# Editing a minibinder against a DUF4440 domain protein

The target is a DUF4440 domain-containing protein from Cytophagia.

Target sequence: MRIVYFLSALLLCHSALAQNNEQEAINKDVWNNFMQAYQDLDASLFNQIHTDDVMRLTLDNKRLLVGQDYKDRNLENFNRWNSQRLQQRIEFSFYDRIQKGNAAYEVGIYKLTRYQGGKARSFYGKFNVVLRKIKGIWKIQMDSDTNPNDSIGESDFQKGKILEY

Starting binder: DIEKLIKELEELIKKFKKENPKESKTFPKILSAIHEIWYAAIESGDEELVEKVTKEMLKIFIMLKDRFDKAKKQ

This is the structural model for those sequences.
Amino acid sequence: MRIVYFLSALLLCHSALAQNNEQEAINKDVWNNFMQAYQDLDASLFNQIHTDDVMRLTLDNKRLLVGQDYKDRNLENFNRWNSQRLQQRIEFSFYDRIQKGNAAYEVGIYKLTRYQGGKARSFYGKFNVVLRKIKGIWKIQMDSDTNPNDSIGESDFQKGKILEY
Amino acid sequence: DIEKLIKELEELIKKFKKENPKESKTFPKILSAIHEIWYAAIESGDEELVEKVTKEMLKIFIMLKDRFDKAKKQ
């Protein structure tokens, strides 16, 4: 092994470890808290994982909510779900996870399961999320999703890399 | 053609910002993040990822512009 090859292998190893650490940081800061907030119906935790000027786009309804307007809607929804004693769980399957410096772009399928009368019903969508690292903490800067004509389902969810909670 | 798609996205965003300055306050942060992601894709030689990200962002901003244009007609 030449010295140049050894140094190149060492640099590749450190780069792979650095990317894995940032993906784990995104999991901890954003996705684990997202799943926890949805399960616990915790609007404060859910709003915390978003930037102050987050953009939320529900493409099927052509709806845009920005910043506090989105966070106010989240409080209303989570409060309603609490009053209904809603039991739910959200899960994520990733197709693409790209991170550079303080920016990330992640694409995947969500699976939202709601339980009623001992039965479960799942809802799916394709998400595209832009994330920013702010003061050392990853946050959602943009969240868009779609499930056109209910064309996205369990088989699409199973194709990605499912995040273990 | 990836360069053409990027130009289309940038022109659409520029026009939207001019017409809707309050609603586009977050756009510089989104664009900055997308630019960093394009760099990552180019560095890895993944031109398909650049095209995919750009096409998805185009769909998003086309729908945004359409929504806001229709709201102004009312």
């Amino acid at each position: 092994m030449r010295i140049v090859y050894f140094l190149s292998a060492l640099l590749l190893c450190h780069s792979a470890l650095a990317q894995n650490n940032e993906q784990e940081a995104i999991n901890k800061d954003v996705w684990n808290n997202f799943m926890q907030a949805y399960q616990d119906l915790d609007a404060s935790l859910f709003n915390q994982i978003h930037t102050d000027d987050v953009m939320r786009l529900t493409l099927d309804n052509k709806r845009l909510l920005v910043g506090q307007d989105y966070k106010d809607r989240n409080l209303e929804n989570f409060n309603r779900w609490n009053s209904q004693r809603l039991q739910q769980r959200i899960e994520f399957s990733f197709y693409d996870r790209i991170q550079k410096g303080n920016a990330a772009y992640e694409v995947g399928i969500y699976k939202l399961t709601r339980y009623q009368g001992g039965k479960a019903r799942s809802f799916y969508g394709k998400f595209n999320v832009v994330l920013r690292k702010i003061k050392g903490i990853w946050k959602i800067q943009m969240d868009s999703d779609t499930n056109p004509n209910d064309s996205i389902g369990e088989s699409d969810f199973q194709k990605g890399k499912i995040l273990e909670y | 053609d990836i360069e053409k798609l990027i130009k289309e996205l940038e022109e659409l965003i520029k026009k939207f910002k001019k017409e809707n300055p309050k609603e586009s306050k977050t756009f510089p942060k989104i664009l900055s993040a997308i630019h960093e992601i394009w760099y990552a894709a180019i560095e890895s030689g993944d031109e398909e990822l650049v095209e995919k990200v750009t096409k998805e962002m185009l769909k998003i901003f086309i729908m945004l512009k359409d929504r806001f244009d229709k709201a102004k007609k009312q």

All structures and binding outcomes here are computed predictions, not measurements.

## 1. T26N and K29Q

Both edits lie in the binder's second helix. T26 hydrogen-bonds to the backbone of target D53 and touches M55, while K29 forms a salt bridge with D53 and touches Q141. The mutant is predicted to bind worse and is dropped. It cannot be placed reliably on the target. Weaker anchoring around D53 is a plausible cause, though the edits cannot be judged separately.

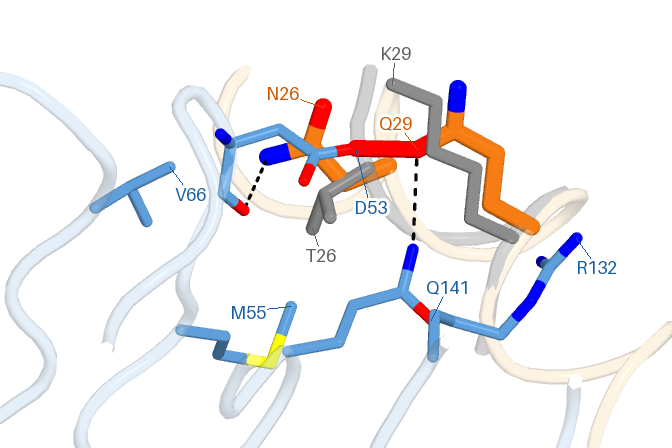
T26N and K29Q near target D53, M55 and Q141, with old side chains gray, new ones orange and target residues blue. Here and below, any dashes link polar atoms that lie close in one sampled model; the discussion ignores those that don't recur across predictions.

## 2. L49M and L64E

In the binder's third helix, L49 rests on target I98, and L64 meets the target's L57 and its own L64. The modelled interface deteriorates, so the starting design remains the baseline. No dependable pose emerges. Putting a charged glutamate among leucines is probably costly, although L49M may contribute.

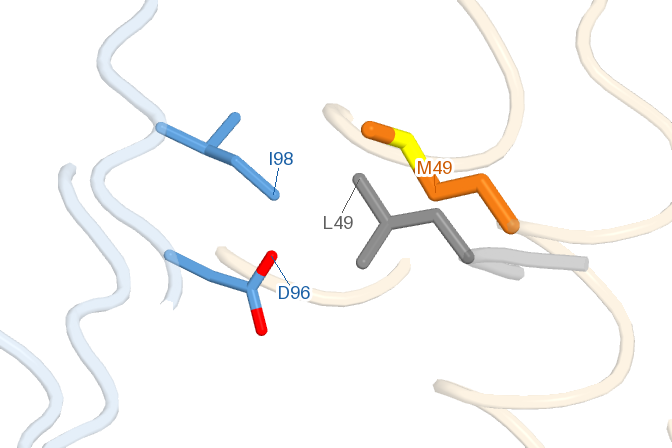
L49M beside target D96 and I98, with the mutant laid onto the earlier pose.

## 3. F27I

F27, in the second helix, lies against M55 on a target strand. With isoleucine there, the modelled interface improves greatly, and this mutant becomes the baseline. I27 keeps the M55 contact. Elsewhere, binder I37 gains target Q99, L49 gains D96 and M57 gains Y105, while K29 loses some contact with D53. A smaller hydrophobic side chain may let both helices settle better against the target.

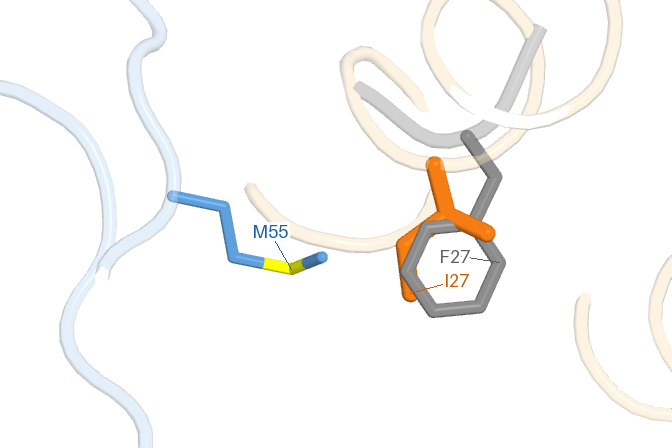
F27I next to target M55.

## 4. K52M

K52, in the third helix, makes a salt bridge with target D96. Predicted binding is far worse with methionine, and the edit is discarded. The binder's placement becomes uncertain. The lost charge need not be the cause: a long hydrophobic side chain may simply be a poor neighbor for an aspartate.

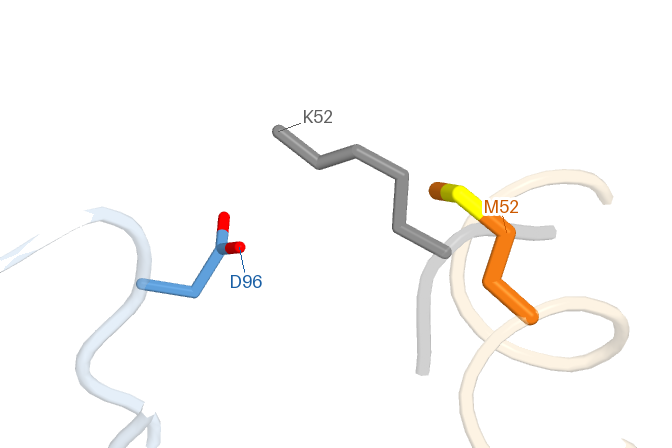
K52M near target D96, with the mutant laid onto the earlier pose.

## 5. L64Y

Binder L64 now sits against target M55 and L57. The modelled interface deteriorates sharply, leaving the baseline unchanged. The tyrosine mutant has no trustworthy pose. Together with mutant 2, this suggests that the hydrophobic patch suits leucine's size and shape better than a bulky ring or a charge.

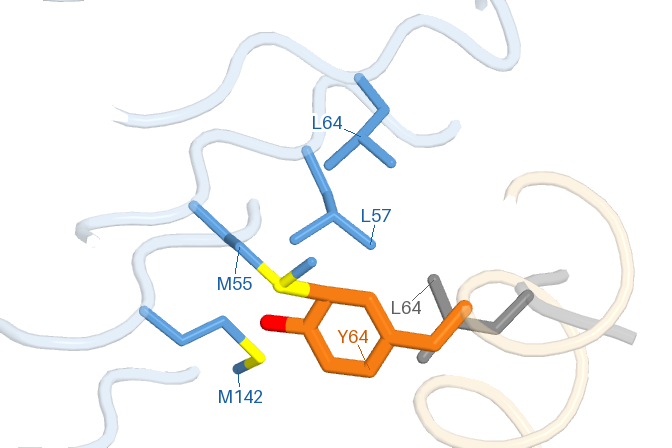
L64Y among target M55, L57, L64 and M142.

## 6. K22R and E23Q

Early in the second helix, K22 touches target V66 and pairs with D69, while E23 touches target L64 and V66. This mutant is predicted to bind worse and is set aside. The pose shifts, and neither new residue holds a lasting contact. Binder E56 gains a hydrogen bond to target Y105, but E43 loses its salt bridge with K100. Even conservative edits at this edge seem able to move the whole binder.

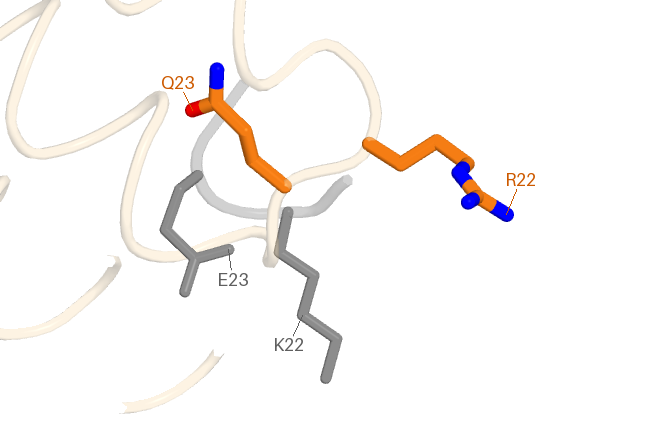
K22R and E23Q, with the old binder laid onto the new pose and no target residue near enough to draw.

## 7. A40W and K52N

A40, in the second helix, lies against target K100, and K52 pairs with target D96. The prediction is for much worse binding, so neither edit is kept. The model finds no convincing placement. Tryptophan may be too large for the space alanine occupies, but this pair alone cannot separate that from the change at 52.

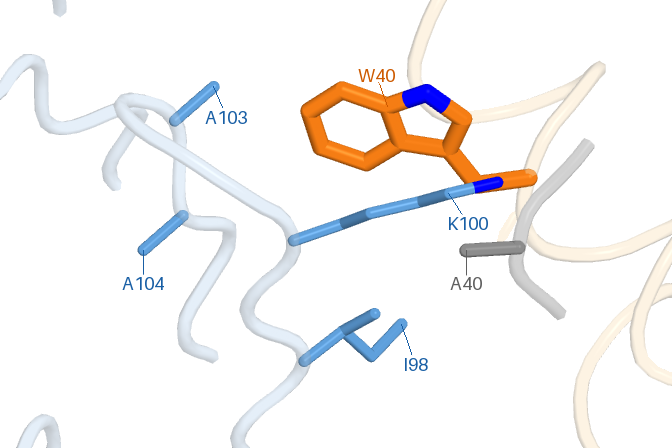
A40W near target I98, K100, A103 and A104.

## 8. A40V and V53P

A40 touches target K100, and V53, in the third helix, rests on target Y105. The modelled interface deteriorates severely, and the baseline stands. No reliable pose remains. Proline lacks the backbone hydrogen needed within a helix and could distort this one, while valine may crowd position 40.

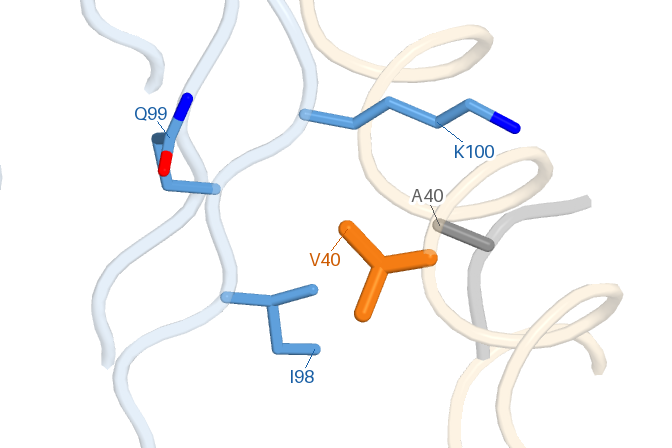
A40V beside target I98, Q99 and K100, with the mutant laid onto the earlier pose.

## 9. I37V and L49P

Binder I37 nestles among target I98, Q99, A103, A104 and Y105, and L49 touches target D96 and I98. Predicted binding becomes far worse, and both edits are dropped. The docking is again uncertain. Valine would fill less of the space around position 37, and proline could disturb the third helix, so either might be responsible.

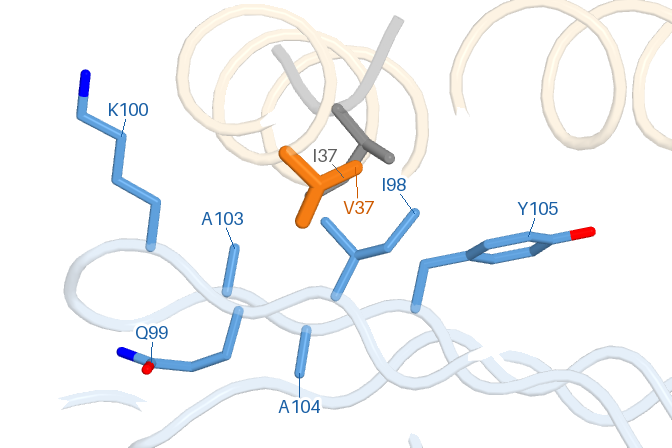
I37V among target I98, Q99, K100, A103, A104 and Y105.

## 10. E56D and M63V

In the third helix, E56 forms a salt bridge with target K126 and a hydrogen bond with N128. M63 touches target L57, L59 and K62. The modelled interface improves, and both edits enter the baseline.

D56 keeps the salt bridge and still touches N128, though without the hydrogen bond in this model. V63 keeps L59 and K62 but lets go of L57. Binder K70 also no longer sits close to the like-charged target K62. Shorter side chains may seat the helix more comfortably, but neither edit can be credited alone.

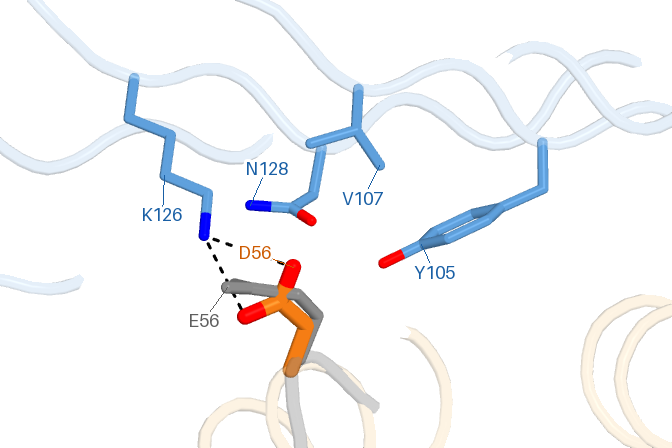
E56D near target Y105, V107, K126 and N128.

## 11. L64F and D66E

In this baseline, binder L64 touches target M55, and nearby D66 pairs with target K62. The mutant is predicted to bind far worse and is not kept. F64 touches M55 and gains target L64, and E66 preserves the salt bridge. However, binder K22 loses target V66 and D69, and I34 loses V130. The ring may nudge the binder out of position, which would fit the tyrosine result.

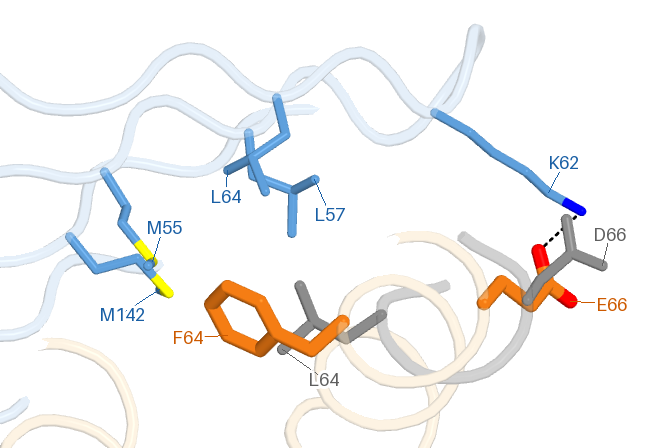
L64F and D66E near target M55, L57, K62 and L64.

## 12. A33L and L64F

A33, in the second helix, only grazes target A103 and V130, while binder L64 touches target M55. The modelled interface deteriorates greatly, and the baseline is retained. L33 reaches target A103, V130, R132 and Q141, and F64 again adds target L64. Yet binder K22 and I34 lose the same contacts as in mutant 11. That repetition points to the shared L64F edit as the likely cause.

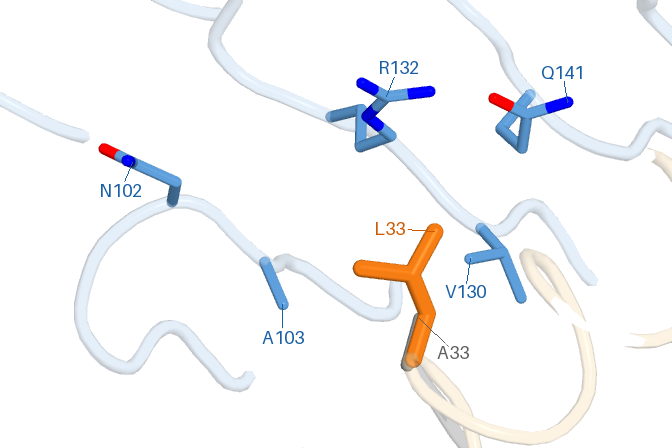
A33L near target A103, V130, R132 and Q141.

## 13. E43R and V63D

E43, in the second helix, forms a salt bridge with target K100, and V63 lies against target L59 and K62. Binding is predicted to be much worse, so the mutant is discarded. R43 has no consistent partner, and D63 hardly reaches L59. Binder K22 and I27 also lose their target contacts. Both edits look unfavorable, since one puts a positive charge near a lysine and the other puts a negative charge beside a leucine.

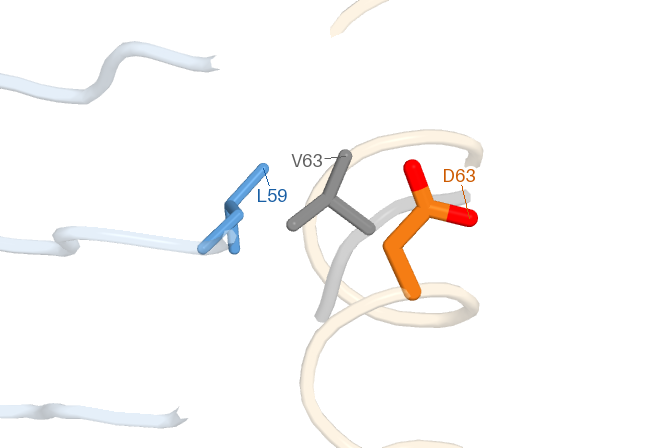
V63D near target L59, with the old binder laid onto the new pose.

## 14. A33L and I34M

These are neighbors in the second helix: A33 skims target A103 and V130, and I34 rests on V130. The mutant is predicted to bind better and becomes the baseline. L33 lies against target A103, V130, R132 and Q141, while M34 keeps V130. Leucine probably fills space that alanine leaves empty, although methionine may share the credit. This strengthens the suspicion that L64F caused the loss in mutant 12.

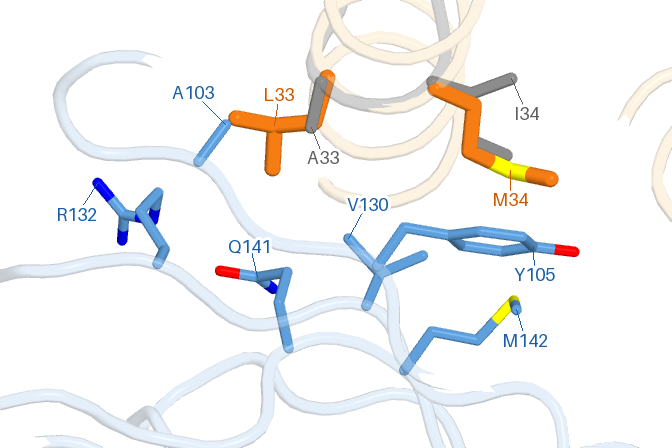
A33L and I34M near target A103, V130, R132 and Q141.

## 15. H35I and R67L

H35, in the second helix, has no regular partner on the target, and R67, in the third, just brushes target K62 and L64. The modelled interface deteriorates, and neither edit is carried forward. I35 stays out of contact, while L67 sits more firmly against both target residues. Binder T26 loses its backbone hydrogen bond to target D53. That loss may matter, but the local contacts do not explain the result.

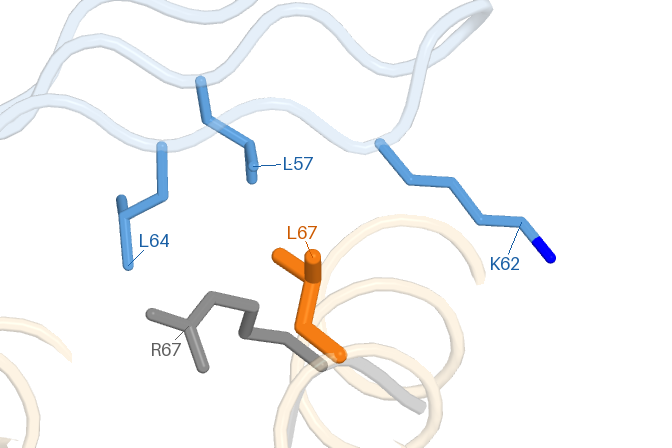
R67L near target L57, K62 and L64.

## 16. I30V

I30, in the second helix, touches target M55, Q141 and M142. Predicted binding is essentially unchanged, so the baseline keeps isoleucine. V30 retains both methionines but loses Q141. Binder T26 gains target M55 and M34 gains M142, while L33 loses A103. Neighboring side chains appear to compensate for the missing methyl group.

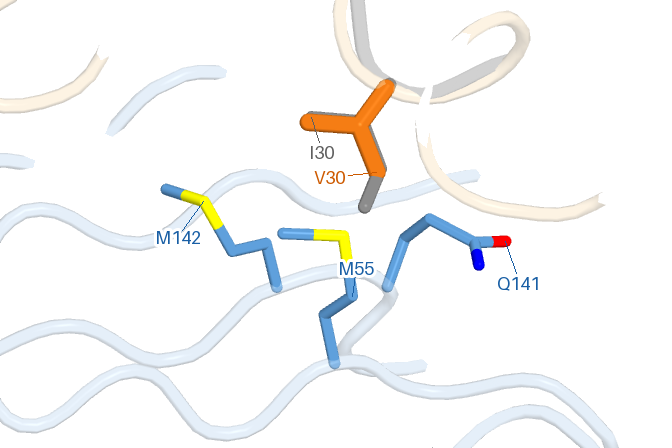
I30V among target M55, Q141 and M142.

## 17. K29Y and M57Q

K29 pairs with target D53, though it also lies against the like-charged R132. M57, in the third helix, rests on target Y105. The mutant is predicted to bind worse and is dropped. It adopts a different pose, in which Y29 has no lasting contact and Q57 only skims target M55. Losing the salt bridge, the hydrophobic contact or both probably outweighs any relief of charge repulsion.

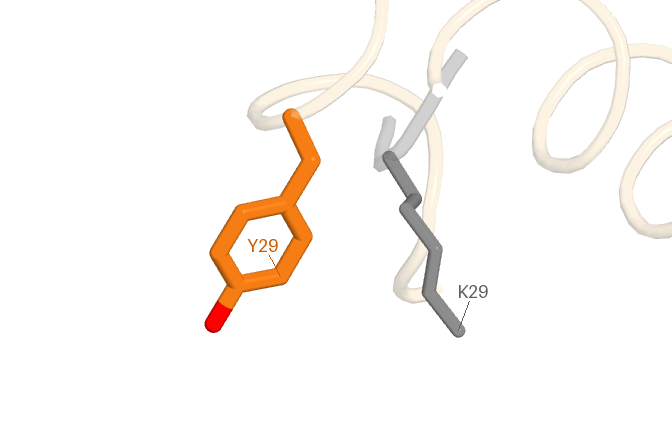
K29Y, with the old binder laid onto the new pose and no target residue near enough to draw.

## 18. K52N

Binder K52 still forms its salt bridge with target D96. With asparagine, the modelled interface holds about level, and the baseline keeps lysine. N52 makes only a faint contact with D96, and binder L33 loses target Q141. The salt bridge therefore seems dispensable here. This makes A40W the likelier problem in mutant 7 and suggests that methionine itself was the trouble in mutant 4, although both used an earlier baseline.

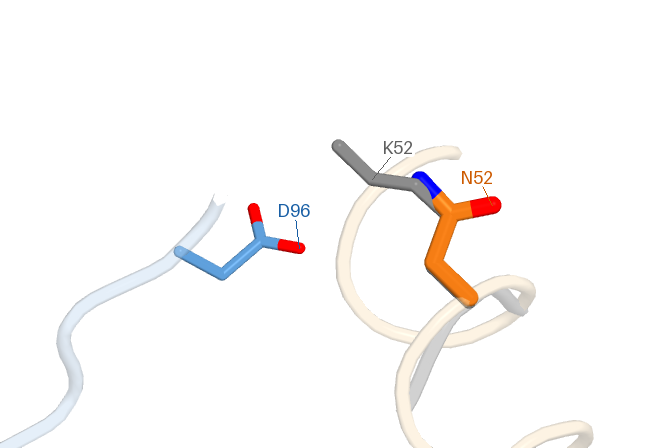
K52N beside target D96.

## The resulting design

The best design is mutant 14, which carries F27I, A33L, I34M, E56D and M63V. Its interface is modelled with confidence, and it is predicted to bind far better than the starting design.

Final binder: DIEKLIKELEELIKKFKKENPKESKTIPKILSLMHEIWYAAIESGDEELVEKVTKDMLKIFIVLKDRFDKAKKQ

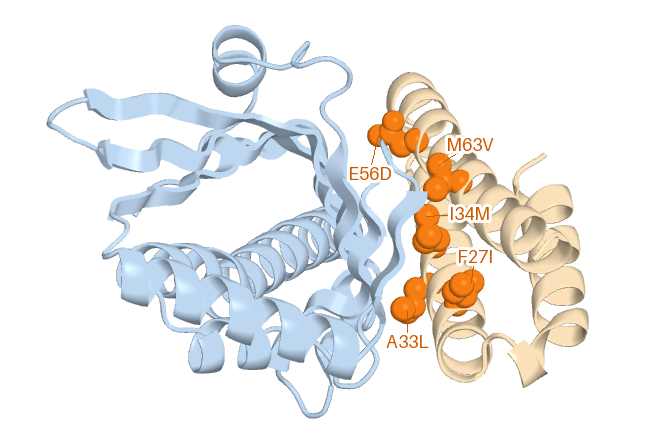
The whole final complex, with the target pale blue, the binder pale orange and side chains that differ from the start as orange spheres.

## What this target wants

The predictions favor two intact helices laying mostly non-aromatic hydrophobic side chains across the target's strands. In the binder's second helix, I27 and I30 cover target M55, L33 and M34 cover V130, and I37 sits by I98 and Y105. Isoleucine does much better than phenylalanine at 27, valine is tolerated at 30, and position 40 seems best left small. In the third helix, L49 meets target I98, V53 and M57 meet Y105, I60 and V63 meet L59, and L64 meets M55 and L57.

Polar contacts surround this core. Binder T26 hydrogen-bonds to the backbone of target D53. Lysines at binder positions 22 and 29 face target D69 and D53, while acidic residues at 43, 56 and 66 face target K100, K126 and K62. Position 52 accepts lysine or asparagine, but not methionine.

The models argue against aromatic rings at binder position 64. With less certainty, because the edits came in pairs, they also disfavor charges at 63 and 64, bulk at 40, charge reversal at 43 and proline within the third helix. A new local contact is not enough if the binder loses its hold elsewhere.